Researcher: The target is a bacterial protein of the pyridoxamine 5'-phosphate oxidase family.

Its sequence is: MDLERYFANATGTGLLATSNAEGEVNLAVYGKPHVLEEGLVAFGTGDRLTLANLRANPKAAYAYVEPGYRGVRLYLEKVREETDGPLLAEIRRGAEAAAGPGAGQAVKAVVVFRVVRSLALVGPGPARG

Our starting minibinder is: SNLSPEEEEEFMERGGELAMKIAAMLEKAKAELGLKPYDPEFKAMVMKEFGDVPPELVEEGLKQLQEAMFQ

Computed backbone of the complex, before any changes:
């Protein structure tokens, strides 16, 4: 699936699932990822439970839900976290433009994920199940 | 922290309930006035609307809404 093309025109709601080392799960609202290149996506994030979970457990899942049961599921593994640098600066500028002054400061880090699997929103889970 | 874990959870839960009301305000303010969630004018509207609520709880509700929309 061409994720950059998909997200460029998609309108919906995103949810990111993470867990701690004991498997205790969290679910939080996250907007569309930034597609960096094939197989890599990035999210800007605040200093919240999601970030604490990803520091203990790099695995995540992301669902993007559109009207009419359209959408995608991404199965993700964190490959790095950036607390400085040009990608964080770019994401902060986008937040300021979209949400108003001060929105950039709410973005504390960028988490970069490898996309392990990409599936349609509706359907069976990953092949191991 | 001055709050117990249970008190922090209740504060965050009450903030989340307020965030839903603030989200309805944002939708109207965006449609009628073109306001964005981080605009100071929007914050002023929220603080005025919930003037009988402790300001730190109103600010938490606004913060929760703001963070959900742009992460």
């Amino acid at each position: 699936m061409d994720l950059e093309r998909y997200f460029a025109n998609a309108t919906g709601t995103g949810l990111l699932a993470t867990s701690n080392a004991e498997g205790e799960v969290n679910l939080a609202v996250y907007g569309k990822p930034h597609v960096l290149e094939e197989g890599l996506v990035a999210f800007g994030t605040g200093d919240r439970l999601t970030l604490a979970n990803l520091r203990a457990n790099p695995k995540a899942a992301y669902a993007y839900v559109e009207p009419g049961y359209r959408g995608v599921r991404l199965y993700l593994e964190k490959v790095r976290e950036e607390t400085d640098g040009p990608l964080l600066a770019e994401i902060r500028r986008g937040a300021e433009a979209a949400a108003g002054p001060g929105a950039g400061q709410a973005v504390k880090a960028v988490v970069v994920f490898r996309v392990v699997r990409s599936l349609a929103l509706v359907g069976p889970g990953p092949a191991r199940g | 922290s001055n709050l117990s874990p249970e008190e922090e959870e209740e504060f965050m839960e009450r903030g989340g309930e307020l965030a839903m009301k603030i989200a309805a305000m944002l939708e109207k303010a965006k449609a009628e006035l073109g306001l964005k969630p981080y605009d100071p004018e929007f914050k002023a509207m929220v603080m005025k609307e919930f003037g009988d609520v402790p300001p730190e709880l109103v600010e938490e509700g606004l913060k929760q809404l703001q963070e959900a929309m742009f992460q």

What is the site like?

Modeller: It spans alanine-rich helices, strands and nearby loops. All structures and outcomes here are computed from predicted interfaces, not measured. The starting design, our first incumbent, has no reliable placement on the target.

Researcher: What does F70K do, in the binder's third helix?

Modeller: Phe70 has no assignable partners yet. The replacement is predicted to be harmful. The variant is also unplaced, so contacts offer no explanation.

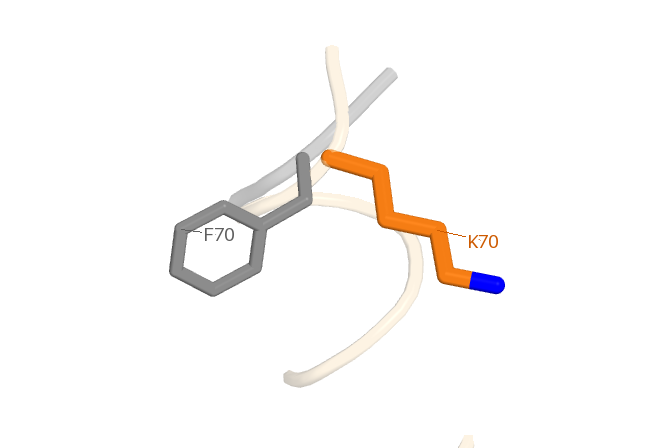
F70K, with no target residue near enough to draw; close-ups show old side chains in gray, new ones in orange and target residues in blue. Each close-up shows one of several predicted models, with close polar atoms joined by dashes; the text follows the consensus of the predictions, so the two can differ.

Researcher: And K36R, in a binder loop?

Modeller: Lys36 likewise has no known partners. Predicted affinity is higher, making this the incumbent. The binder now docks, with Arg36 hydrogen-bonding to the target's Ala97 backbone and lying against Ala98, Ala99 and Gly100. Its broad guanidinium group probably suits the exposed backbone at this helix end.

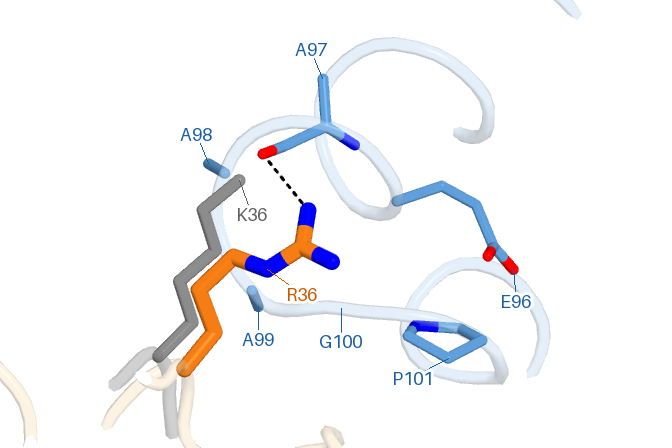
K36R beside target residues Glu96 to Pro101.

Researcher: What about R36A?

Modeller: That removes the side chain bonded to target Ala97. It is expected to hurt badly. The binder loses its placement, suggesting that arginine anchors it.

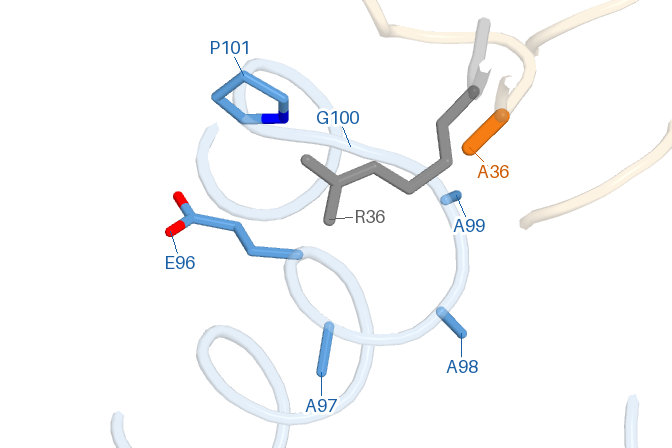
R36A beside target residues Glu96 to Pro101.

Researcher: How does Q66F fare in the third helix?

Modeller: Gln66 has no consistent target partner. The variant scores below the incumbent and has no dependable pose, for reasons the contacts don't reveal.

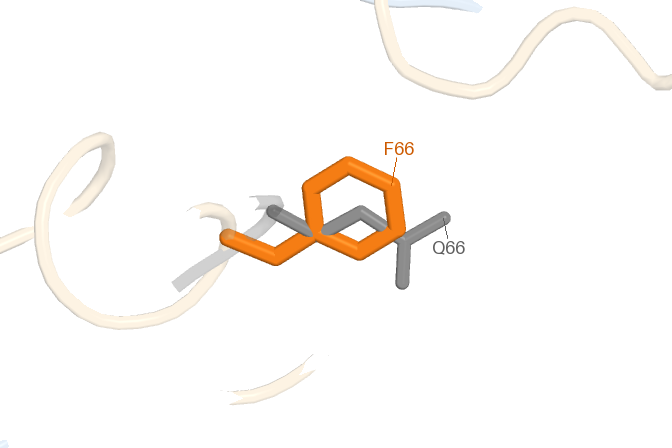
Q66F, with no target residue near enough to draw.

Researcher: Suppose R36A comes with F70M?

Modeller: Arg36 holds the target's helix end, while Phe70 rests on its Ala95, Ala103, Ala106 and Val107. The pair is predicted to be harmful, though less so than R36A alone. Ala36 touches only Ala99, Met70 covers target alanines, and binder Gln71 gains hydrogen bonds to the Val29 and Gly31 backbone. Flexible methionine may allow a partly compensating fit.

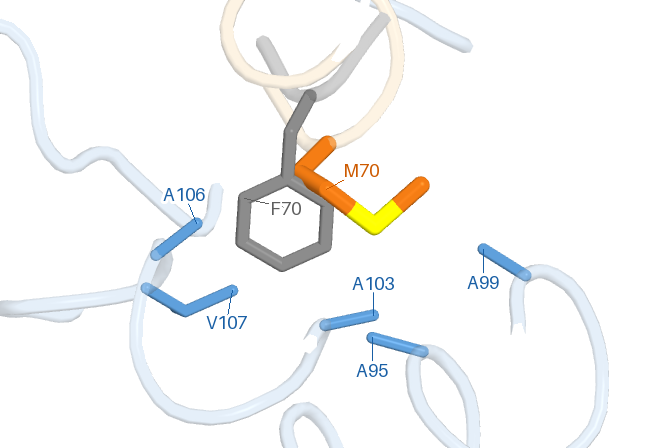
F70M among target Ala95, Ala99, Ala103, Ala106 and Val107.

Researcher: What happens with D39I?

Modeller: This binder loop aspartate only grazes the target's Ala99, Gly100 and Pro101. Predicted affinity is much lower, and docking becomes uncertain. Such light contacts hardly explain that; perhaps Asp39 supports its own loop's shape.

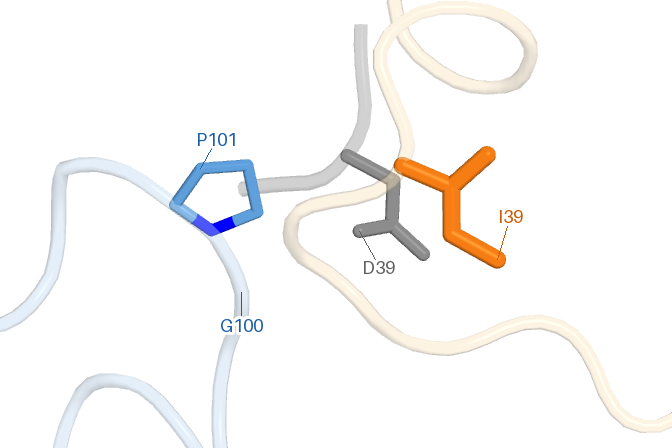
D39I overlaid on the earlier pose, near target Gly100 and Pro101.

Researcher: What about L26Y, Q66F and Q71F together?

Modeller: Leu26 and Gln66 have no lasting target contacts. Gln71 touches the target's Tyr30 and Gly44, hydrogen-bonding to the latter's backbone. The variant scores above the incumbent and replaces it.

The pose shifts. Phe66 covers target Ala95, Ala99, Ala103 and Ala106. Phe71 sits against Tyr30, Gly44, Thr45, Gly46, Ala106 and Val107, with a backbone hydrogen bond to Gly31. Tyr26 makes no regular contact. Elsewhere on the binder, Glu60 gains a salt bridge to target Arg48, Lys63 approaches that like charge, Ala68 meets Val29, and Tyr38 loses its packing on Ala99. Small target residues plausibly leave room for rings, but no single replacement earns the credit, and Q66F alone was predicted to hurt.

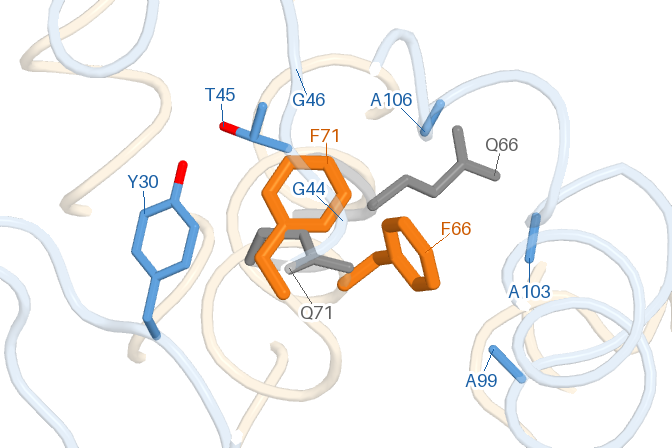
Q71F and Q66F with target Tyr30, Gly44 to Gly46, Ala99, Ala103 and Ala106.

Researcher: And P37T, D39N and F70L?

Modeller: Pro37 leans on target Ala99, Asp39 skims the same stretch, and Phe70 now covers Ala98 and Ala99. The set is expected to hurt greatly. No clear pose remains. A disturbed loop or the missing ring could be responsible.

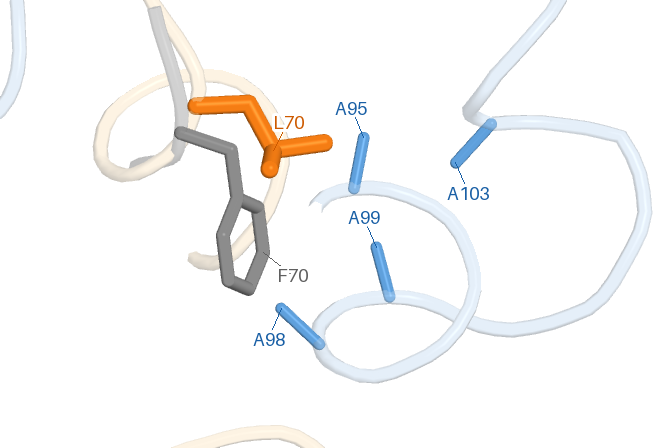
F70L near target Ala95, Ala98, Ala99 and Ala103.

Researcher: How about Y38S, F70W and F71M?

Modeller: Tyr38 bonds backbone to backbone with target Ala99 and lies over Gly100, Gly102 and Ala103. Phe70 covers two alanines, and Phe71 occupies the patch by Tyr30. This variant scores far below the incumbent and cannot be placed reliably. Losing two rings while enlarging another probably spoils the fit.

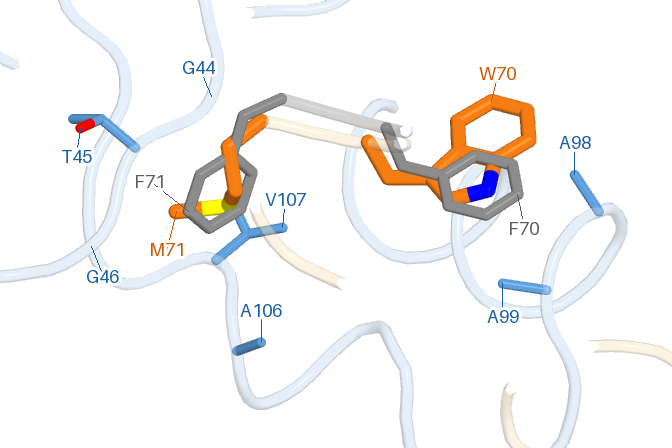
F71M and F70W with target Gly44 to Gly46, Ala98, Ala99, Ala106 and Val107.

Researcher: What does M12E do in the first helix?

Modeller: Met12 just brushes target Arg48. The replacement is predicted to be helpful and is kept. Glu12 forms a salt bridge with that arginine, so charge pairing is the likely benefit.

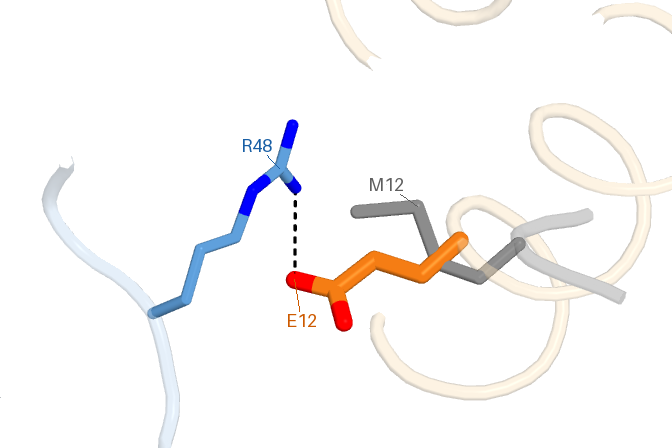
M12E beside target Arg48.

Researcher: And P37R, E67F and A68R?

Modeller: Pro37 touches target Ala99, Glu67 salt-bridges to Arg48, and Ala68 lightly meets Val29. Predicted affinity is far lower, with no settled pose. Removing an acidic partner of Arg48 while adding positive charge and bulk may be why, though the effects can't be separated.

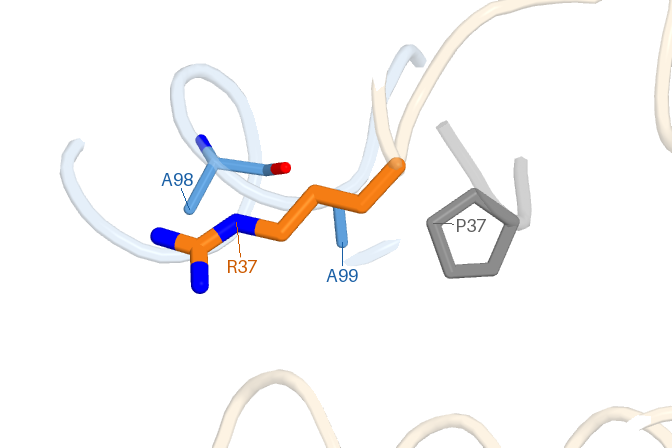
P37R overlaid on the earlier pose, near target Ala98 and Ala99.

Researcher: What of Y38W, E67R and F71L?

Modeller: Tyr38 covers the target's Gly100 loop, Glu67 pairs with Arg48, and Phe71 sits by Tyr30. The combination is predicted to be very harmful, leaving the docking unresolved. Arg67 could repel Arg48, and either ring replacement might fit poorly.

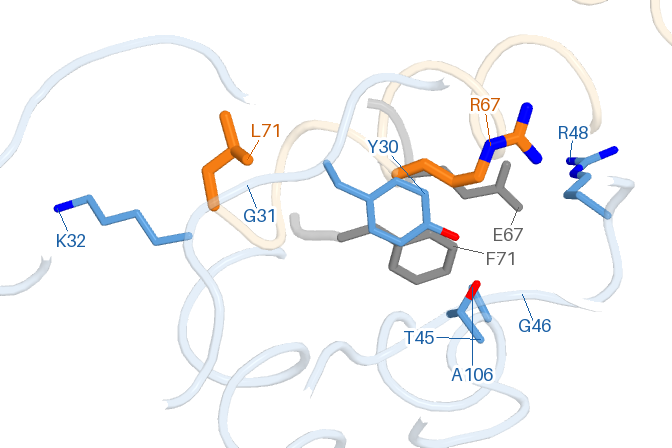
F71L and E67R overlaid on the earlier pose, near target Tyr30 to Lys32, Thr45, Gly46, Arg48 and Ala106.

Researcher: How does E9R fare?

Modeller: Glu9, in the binder's first helix, has no stable target contact. The variant scores above the incumbent and takes over. Arg9 has none either, so contacts leave the gain unexplained.

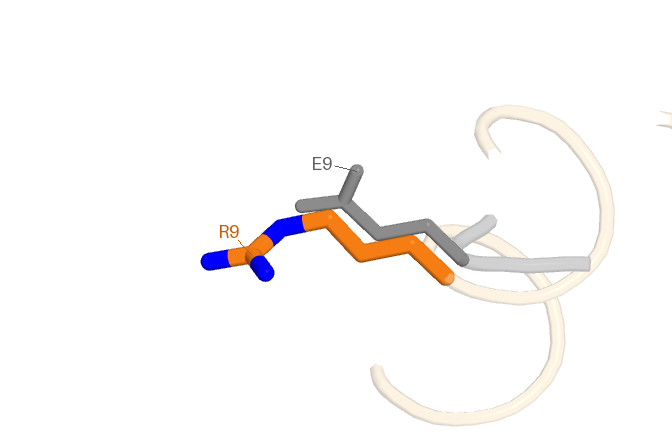
E9R, with no target residue near enough to draw.

Researcher: And Y38F?

Modeller: Tyr38 has its backbone bond to target Ala99 and covers Gly100, Gly102 and Ala103. The replacement is predicted to be harmless, scoring about level, so the incumbent stays. Phe38 keeps all those contacts, suggesting the hydroxyl is dispensable.

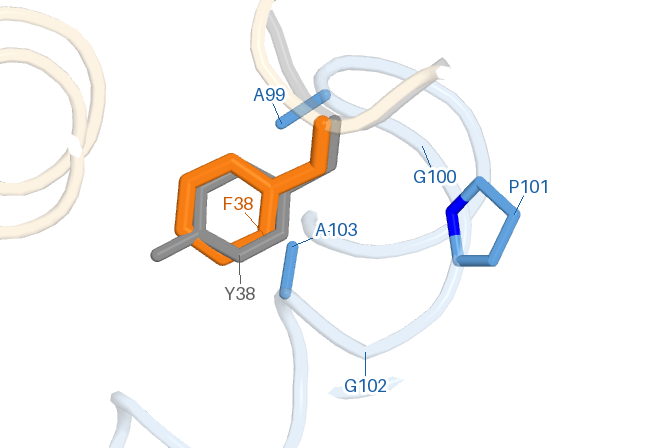
Y38F against target residues Ala99 to Ala103.

Researcher: What if E12M, R36K and F71Q restore three starting residues?

Modeller: Glu12 pairs with target Arg48, Arg36 bonds to Ala97, and Phe71 nestles by Tyr30. Reverting them is expected to hurt severely. The pose becomes unreliable, presumably because three separate attachment points weaken together.

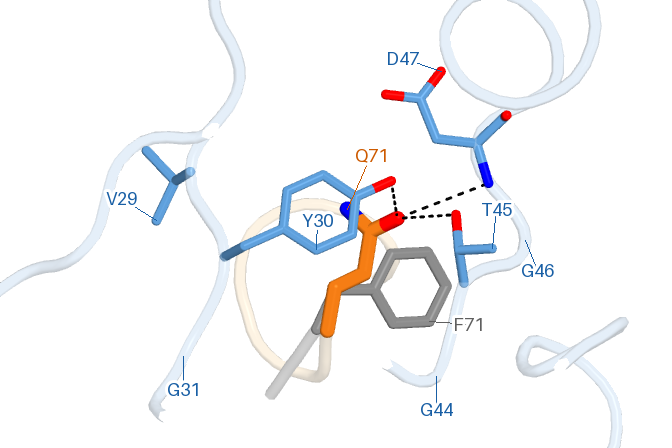
F71Q near target Val29 to Gly31 and Gly44 to Asp47.

Researcher: What about K30Q with Y38F?

Modeller: Binder Lys30, in the first helix, has no persistent target partner; Tyr38 lies on the Gly100 loop. Predicted affinity is much lower. Gln30 also lacks a partner, and Phe38 keeps its contacts while adding packing on Ala99. However, binder Lys63 loses target Ala106, and Phe66 loses Val107. Since Y38F alone was neutral, suspicion falls on K30Q, perhaps acting through the binder's fold.

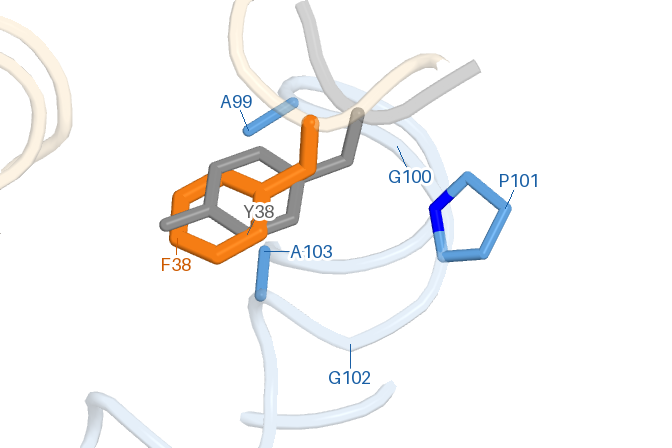
Y38F alongside target residues Ala99 to Ala103.

Researcher: And P37I with Y38F?

Modeller: Pro37 rests on target Ala99, and Tyr38 bonds to its backbone. The pair is expected to help and becomes the incumbent. Both Ile37 and Phe38 now make backbone hydrogen bonds with Ala99. Phe38 packs against Ala99, Gly100 and Ala103, leaving Gly102, and binder Lys63 loses Ala106. Given the neutral Y38F result, P37I probably drives the gain by supplying the backbone NH that proline lacks. Threonine and arginine have one too, but came with other replacements that may have masked any benefit.

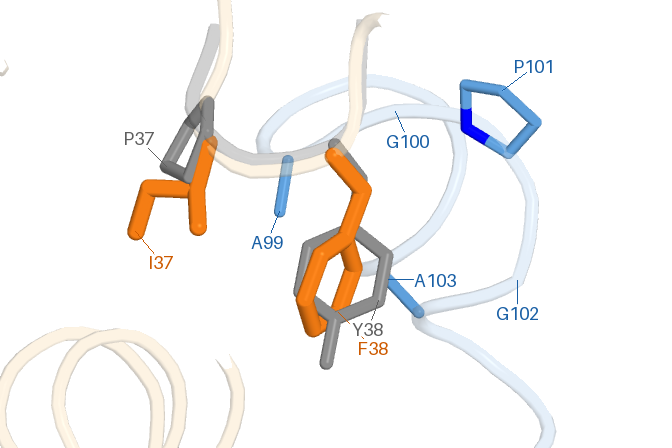
Y38F and P37I against target residues Ala99 to Ala103.

Researcher: Which design is best overall?

Modeller: That variant, carrying E9R, M12E, L26Y, K36R, P37I, Y38F, Q66F and Q71F. Its interface is confidently modelled, and its predicted affinity is far higher than the start's.

Its sequence is: SNLSPEEEREFEERGGELAMKIAAMYEKAKAELGLRIFDPEFKAMVMKEFGDVPPELVEEGLKQLFEAMFF

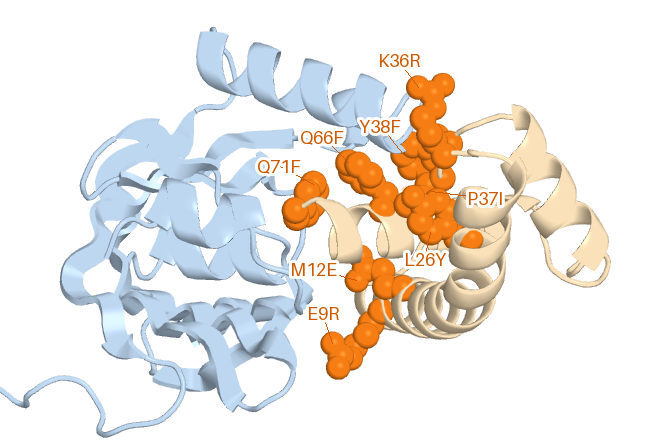
The final complex, with the target pale blue, the binder pale orange and side chains that differ from the start as orange spheres.

Researcher: So what does this target want from a binder?

Modeller: The predictions favor three features. One is a loop gripping the target from Ala97 to Ala103, with arginine at binder position 36, an available backbone NH at 37, as in isoleucine, and tyrosine or phenylalanine at 38. Another is phenylalanine at binder positions 66, 70 and 71, covering the alanine-rich helices and the patch around target Tyr30 and Gly44, although these are supported mainly as a group. The third is glutamate at binder positions 12, 60 and 67, surrounding target Arg48.

They also favor keeping binder Lys30, Asp39 and Arg9 despite little or no target contact. Avoid alanine or lysine at 36, and be wary of combinations that remove the acid at 67 or the ring at 71.